The target is an ASCH domain-containing protein from Pseudomonadota: MKALSILQPWAWLILRPDVTDPVARDALRAGGLIKPVENRRWATRFRGPLLIHAGKKWGREQREDLAFVRARFPEIELPEVFDLGGLVGSATVVDCVSDMDSPWFFGPFGFVLANQTALPRMIPYKGALGFFEVPDSMLQVA

The starting binder is an antibody Fv: VH: EVQLQQSGPELEKPGASVKISCMASGYTDDESRDNWVKQSNGKSLEWIGNIFSADDKTRYNQKFKDKATLTVDKSSSTAYMQLKSLTSEDSAVYYCARKVYGNYPYGQGDYWGQGTSVTVSS VL: DIVMTQSPATLSVTPGDRVSLSCRASQSVPYTLHWYQQKSHESPRLLIKYFFKTGIPSRFSGSGSGSDFTLSINSVEPEDVGVYYCQNRHYERRTFGSGTKLEIK

Predicted structure:
Amino acid sequence: MKALSILQPWAWLILRPDVTDPVARDALRAGGLIKPVENRRWATRFRGPLLIHAGKKWGREQREDLAFVRARFPEIELPEVFDLGGLVGSATVVDCVSDMDSPWFFGPFGFVLANQTALPRMIPYKGALGFFEVPDSMLQVA
Amino acid sequence: EVQLQQSGPELEKPGASVKISCMASGYTDDESRDNWVKQSNGKSLEWIGNIFSADDKTRYNQKFKDKATLTVDKSSSTAYMQLKSLTSEDSAVYYCARKVYGNYPYGQGDYWGQGTSVTVSS
Amino acid sequence: DIVMTQSPATLSVTPGDRVSLSCRASQSVPYTLHWYQQKSHESPRLLIKYFFKTGIPSRFSGSGSGSDFTLSINSVEPEDVGVYYCQNRHYERRTFGSGTKLEIK
């Protein structure tokens, strides 16, 4: 299955594992409190199922990103600790756009996501640049 | 770090065309979206349209879609706006405003040129 | 298209005053509102990108939600003279308000 490495806090904001009830998730999405897009400097024609990998990097840039999210979205209760360096959930890439009416679209390109589903627990896995393949055997944890 | 330099003042006759340039100094590999804005009487700001350098896709304010044509030359980091069929109502200061997409989603640039005065004689 | 309505058109104040400039959108634009300052003979300058300050003096702040927004200056200084514009950036389209001129009595 195709995967994409996404740095925190953005992977968490895409998946919102803190809310599991479908009705509550719909309300968050309507209010702009679930990140519906992954911003990239490159475009893609890929559409379909995507594994979300939480990148391992956690440094000054990620702390600045977190400060931005706290300032702009004070209603989001962010976790104290983020999953790093593994598979954290899945989504579907439904479009690639160069603009979008969303507070989470920064551009220049956005991969529009749907059907975001968090894993109950991170599966440690090494990331790579761009899209990469994860063997289906990694997804068959009993 | 990006500085935008617009072409100089234009004095034109009714019915003529003019092409205004907006050139970046300060080297960047980043994609940009160049917006054009008309300022009349030193106050009223009207958005004309924009062009995205990655795909040359344009968006126009309906009021200006038959008046303005936007292009970009990526190799020189220069955006252009052509105004056709000039009338006295086109006399204004025209700005380019460049959104530069950086590595940080919240740190993207918003840069303005100095403006270009266009005067259409009676 | 979205219409941006600003009030008042002109605001005459004394240095040190607390002032508020109003901007109303014709429809809800909670995440796309920006504020600009234009001083005499200058290009517009971005002050606030959707409530996030852009390296501007701390006396400036933005607030509001939905369709009603406010730019506040908690203690006006003489260098704040100029015209203030709100702007909506819906789908990268730019819609400006008519502006509020801030002047010193």

Antibody residues carry HC or LC for heavy or light chain, and unprefixed residues are the target's. Numbering is sequential along each chain.

The site centers on a hydrophobic stretch from Phe106 to Phe109, along with Trp10. Around it lie Arg41, a loop carrying Asp99 and Asp101, and a helix presenting Glu61, Glu64, Asp65 and Phe68. All structures and binding outcomes here are computed, not measured. Each candidate is built from and compared with the reference, the best design so far.

Is predicted binding preserved, improved or reduced following HC Pro105→Ile/HC Gln108→Arg? In CDR-H3, the proline rests on Trp10 and Phe106, and the glutamine hydrogen-bonds to the Phe106 backbone. Predicted binding is reduced. No reliable pose emerges, so contacts cannot explain the loss.

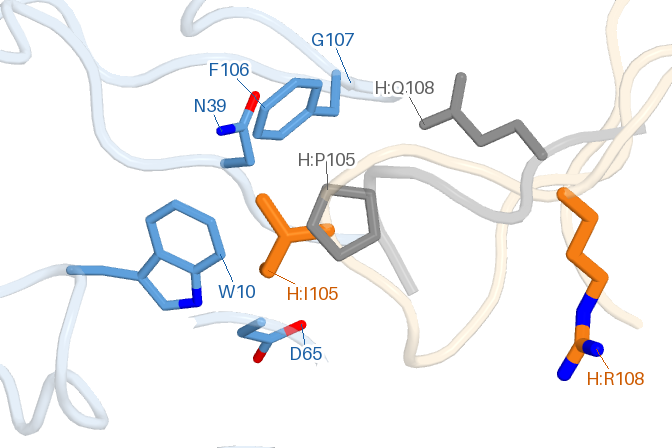
HC Pro105→Ile/HC Gln108→Arg near Trp10 and Phe106, with old side chains gray, new ones orange and target residues blue. In every panel, a dashed line is a polar contact in that particular model; only those that persist from model to model count as bonds in the text.

Is weaker binding predicted for HC Tyr101→Lys/HC Tyr104→Glu? The first of these CDR-H3 tyrosines covers Phe106, Gly107 and Pro108, and the second touches Glu61. Yes, much weaker binding is predicted. The pose is uncertain, but a charge on a hydrophobic patch and an acid beside Glu61 could both be costly.

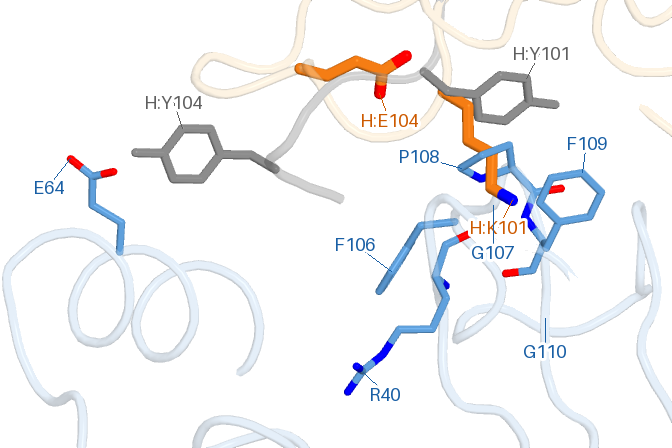
HC Tyr101→Lys/HC Tyr104→Glu, laid onto the reference pose near Glu64, Phe106 and Pro108.

In which direction does HC Tyr101→Lys/LC Tyr91→Asp push modelled binding? The same CDR-H3 ring is replaced, now with a CDR-L3 tyrosine that lies against Asp101. Sharply downward, in the prediction, again without a dependable pose. The recurring lysine is a suspect, though the new aspartate might also repel Asp101.

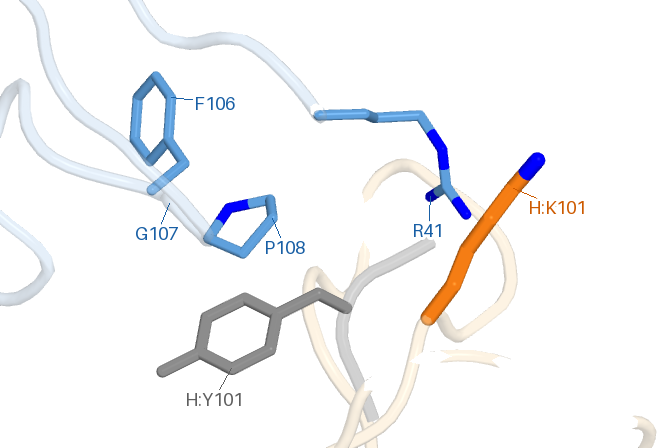
HC Tyr101→Lys, laid onto the reference pose near Arg41, Phe106 and Pro108.

Following HC Glu31→Tyr/HC Tyr106→Arg, how does the binder compare with the reference? The CDR-H1 glutamate grazes Pro108, while the CDR-H3 tyrosine hydrogen-bonds to Glu64 and leans on Asp65 and Phe68. It is predicted to bind better and becomes the reference.

The pose shifts. HC Tyr31 settles on Pro108 and Phe109, and HC Arg106 forms salt bridges with Glu61, Glu64 and Asp65. A ring on a nonpolar surface and a cation on an acidic helix are both plausible contributors.

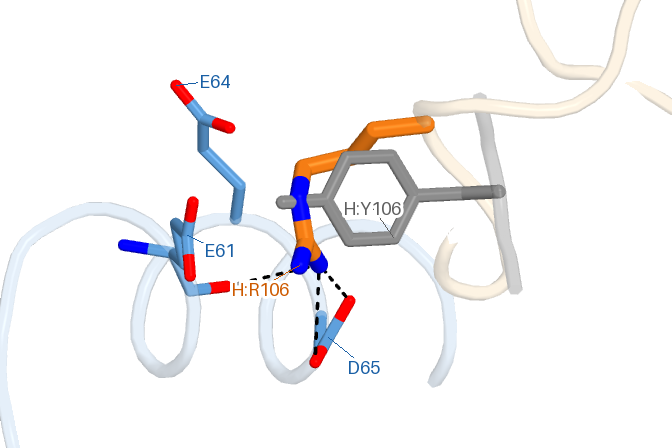
HC Tyr106→Arg beside Glu61, Glu64 and Asp65, with the old binder laid onto the new pose.

Is HC Arg106→Lys, replacing the arginine that bridges those acids, expected to strengthen the binder's hold? No, predicted binding stays roughly where it was, and the reference keeps arginine. Lysine pairs only with Glu64, while LC Arg94 gains a salt bridge to Asp99. Positive charge near the helix may matter more than its exact partners.

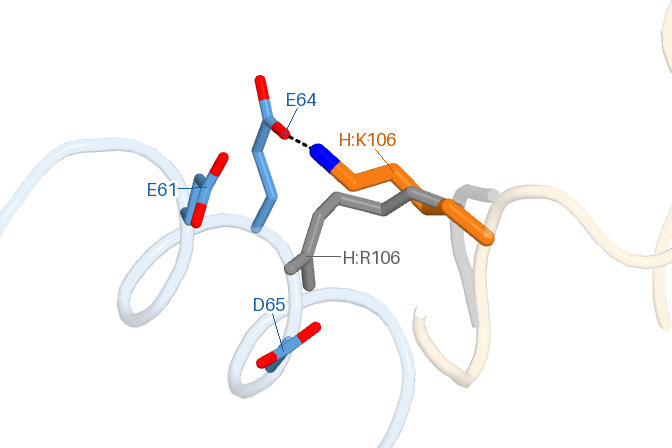
HC Arg106→Lys beside Glu61, Glu64 and Asp65.

Is computed binding preserved, improved or reduced by HC Phe52→Val/HC Pro105→Phe? The CDR-H2 phenylalanine sits against Ser98, Pro108 and Phe109, and the proline now meets Asp65 and Phe68. Modelled binding is reduced. HC Phe105 keeps those neighbors and adds Phe106, but HC Val52 makes no lasting contact. Valine may be too short, or CDR-H3 may miss its proline.

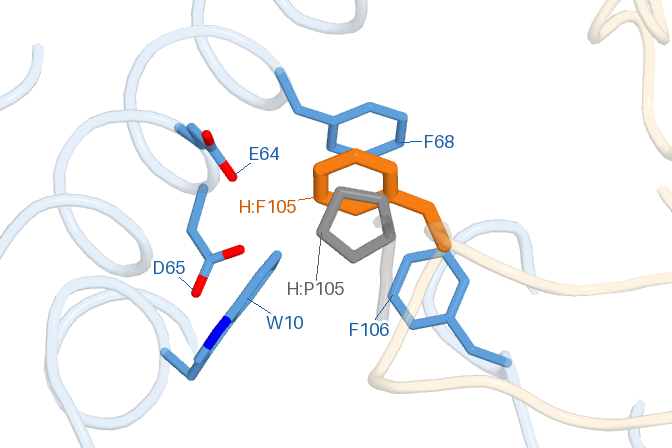
HC Pro105→Phe among Trp10, Asp65, Phe68 and Phe106.

Is HC Tyr101→Leu/LC Phe51→Gly expected to bind less well than the reference? The tyrosine touches Gly107 and Pro108, with its backbone hydrogen-bonded to Arg41, and the CDR-L2 phenylalanine only brushes Ala71. No, better binding is expected, and both changes carry forward.

HC Leu101 stays on Pro108, LC Gly51 has no stable partner, and HC Asn103 now reaches Asn39 and Arg40. A smaller nonpolar side chain seems sufficient at Pro108, although either change could account for the gain.

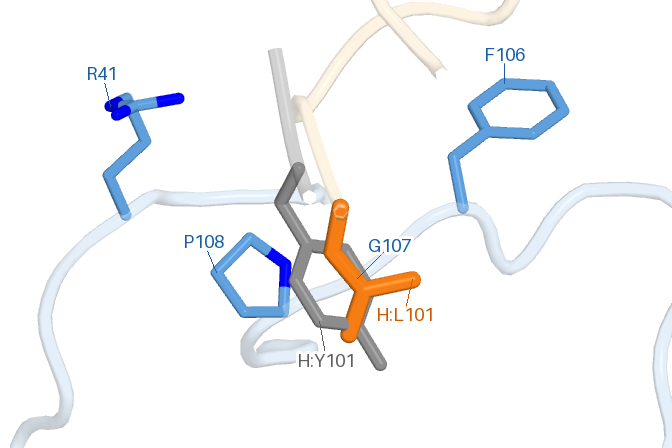
HC Tyr101→Leu near Arg41, Gly107 and Pro108.

Which way does HC Pro105→Ile alone push computed binding? In this reference, the proline nestles among Trp10, Phe68 and Phe106. Downward, according to the prediction. Isoleucine retains the phenylalanines but loses Trp10. Meanwhile, HC Asn103 leaves Asn39 and Arg40, and HC Arg106 no longer presses against Asp65. Proline's constrained backbone probably helps position its neighbors.

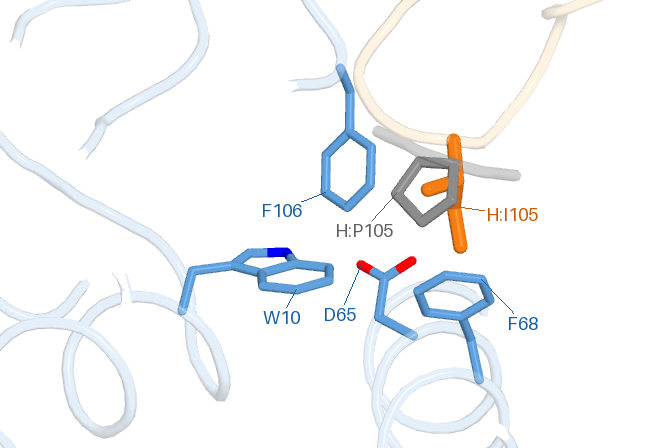
HC Pro105→Ile among Trp10, Phe68 and Phe106.

How does the binder compare with the reference after HC Asn103→Met? This CDR-H3 asparagine lies along Asn39, Arg40 and Arg41. The candidate is modelled to bind better, so methionine joins the reference.

The side chain touches the same residues, so its partners alone do not explain the gain. Flexible, nonpolar methionine may fit the arginines' hydrocarbon stems better. Elsewhere, LC Thr32 replaces LC Tyr91 against Asp101, and LC Arg94 pairs with Asp99.

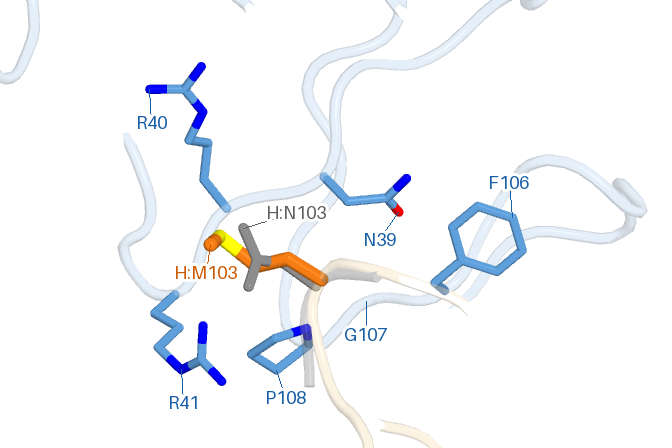
HC Asn103→Met alongside Asn39, Arg40 and Arg41.

Is HC Pro105→Leu predicted to tighten the hold on the target? The proline still contacts Trp10, Phe68 and Phe106. No, predicted binding gets much weaker. Leucine keeps all those partners and adds Asp65, yet HC Met103 slips off Asn39 and Arg40, and HC Arg106 loses its packing against Asp65. As with isoleucine, the neighbors suffer, suggesting that loop shape outweighs extra hydrophobic bulk.

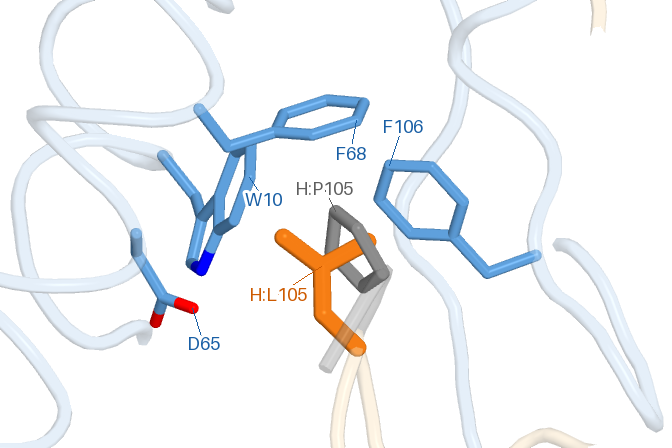
HC Pro105→Leu among Trp10, Asp65, Phe68 and Phe106.

Does HC Arg33→Leu/HC Leu101→Ile preserve, improve or reduce predicted binding? The CDR-H1 arginine hydrogen-bonds to the Ser98 backbone and forms a salt bridge with Asp99, while the leucine touches Pro108. Computed binding is greatly reduced.

HC Ile101 keeps Pro108 and adds Arg41, but HC Leu33 disengages and HC Gln108 loses Phe106. Removing the arginine's polar bonds is a likely cost, though the isoleucine may share the blame.

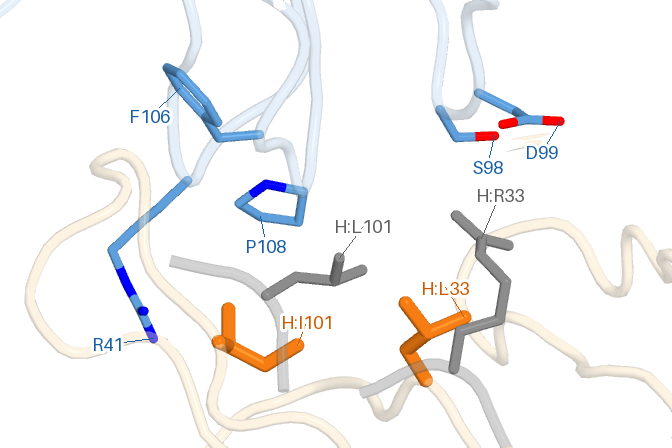
HC Arg33→Leu/HC Leu101→Ile near Arg41, Ser98, Asp99 and Pro108.

Is poorer binding expected from LC Tyr31→Phe/LC Arg89→Ser? The CDR-L1 tyrosine rests on Pro103 and hydrogen-bonds to the Gly31 backbone, while the CDR-L3 arginine has no regular target partner. No, the prediction is better binding, and this candidate becomes the reference.

LC Phe31 lies against Gly31, Gly32 and Pro103. LC Ser89 only skims Asp101, but that aspartate gains a hydrogen bond from LC His90 and packing from LC Tyr91. The hydroxyl appears dispensable, and removing the bulky arginine may let CDR-L3 settle, but the effects cannot be separated.

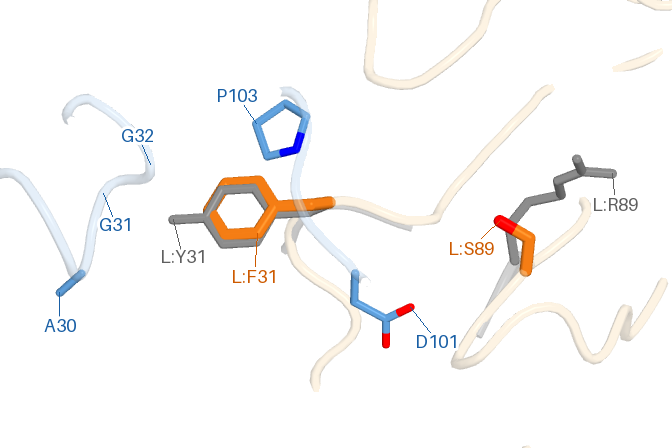
LC Tyr31→Phe/LC Arg89→Ser near Gly31, Gly32, Asp101 and Pro103.

In which direction does HC Leu101→Lys/HC Arg106→Ser move modelled binding? The leucine contacts Pro108, and the arginine now bridges Glu61 and Asp65. Predicted binding falls steeply. HC Lys101 still reaches Pro108, but HC Ser106 loses hold of the helix. Both the missing salt bridges and the charge on a nonpolar patch could hurt.

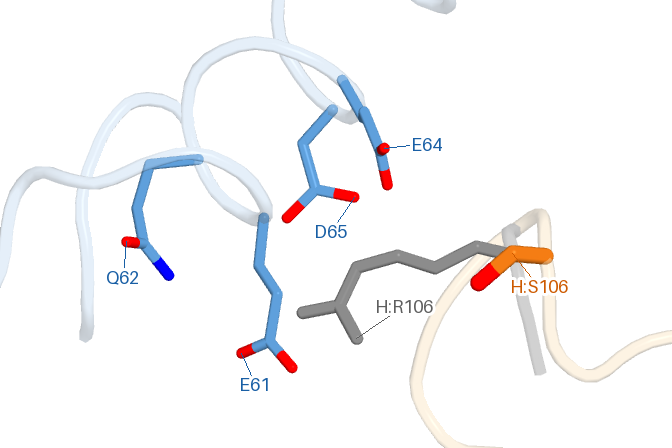
HC Arg106→Ser beside Glu61, Glu64 and Asp65.

Following LC Phe31→Lys/LC Phe52→Tyr, how does the binder compare with the reference? The first ring covers Gly31, Gly32 and Pro103, and the second, in CDR-L2, meets Phe68 and Arg72. Binding is predicted to be worse, so the reference stands.

LC Lys31 finds a salt bridge with Glu75 and hydrogen bonds with Arg72, but sits near that arginine's positive charge. LC Tyr52 has no persistent contact. The new polar bonds apparently do not repay the lost ring packing.

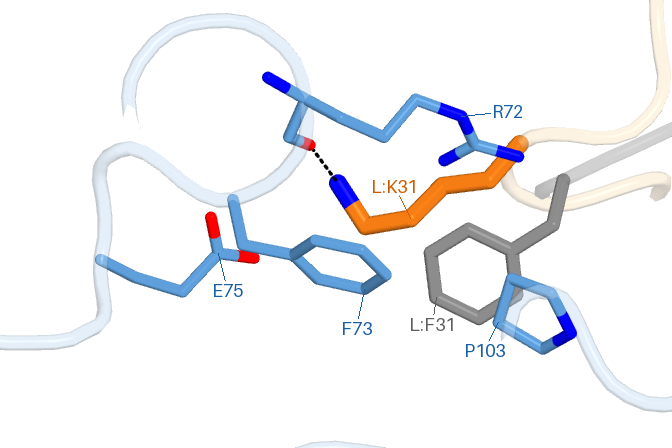
LC Phe31→Lys near Arg72, Glu75 and Pro103, with the old binder laid onto the new pose.

The best design combines HC Glu31→Tyr/HC Tyr101→Leu/HC Asn103→Met/HC Tyr106→Arg with LC Tyr31→Phe/LC Phe51→Gly/LC Arg89→Ser. It is predicted to bind far better than the start, through a confidently modelled interface.

Its sequence is: VH: EVQLQQSGPELEKPGASVKISCMASGYTDDYSRDNWVKQSNGKSLEWIGNIFSADDKTRYNQKFKDKATLTVDKSSSTAYMQLKSLTSEDSAVYYCARKVLGMYPRGQGDYWGQGTSVTVSS VL: DIVMTQSPATLSVTPGDRVSLSCRASQSVPFTLHWYQQKSHESPRLLIKYGFKTGIPSRFSGSGSGSDFTLSINSVEPEDVGVYYCQNSHYERRTFGSGTKLEIK

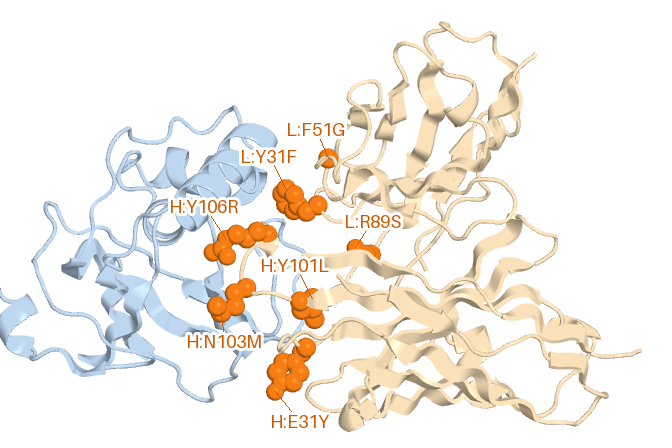
The final complex, with the target pale blue, the binder pale orange and side chains that differ from the start as orange spheres.

For this target, the predictions favor a CDR-H3 with proline at HC 105 among the aromatics, methionine at HC 103 along Asn39 to Arg41, and arginine or lysine at HC 106 facing the acidic helix. Single changes support these preferences.

Paired changes point more tentatively to leucine at HC 101 and aromatic rings at HC 31 and HC 52 around Pro108, arginine at HC 33 by Ser98, and phenylalanines at LC 31 and LC 52. In the final model, HC Asp30 also pairs with Arg41, HC Arg59 with Asp99, HC Gln108 with the Phe106 backbone, and LC His90 and LC Tyr91 with Asp101.

The predictions argue against trading HC Pro105 for a larger hydrophobic residue. Less directly, they discourage lysine at HC 101 or LC 31, new acids beside the target's acidic patches, and giving up the positive charge at HC 33 or HC 106.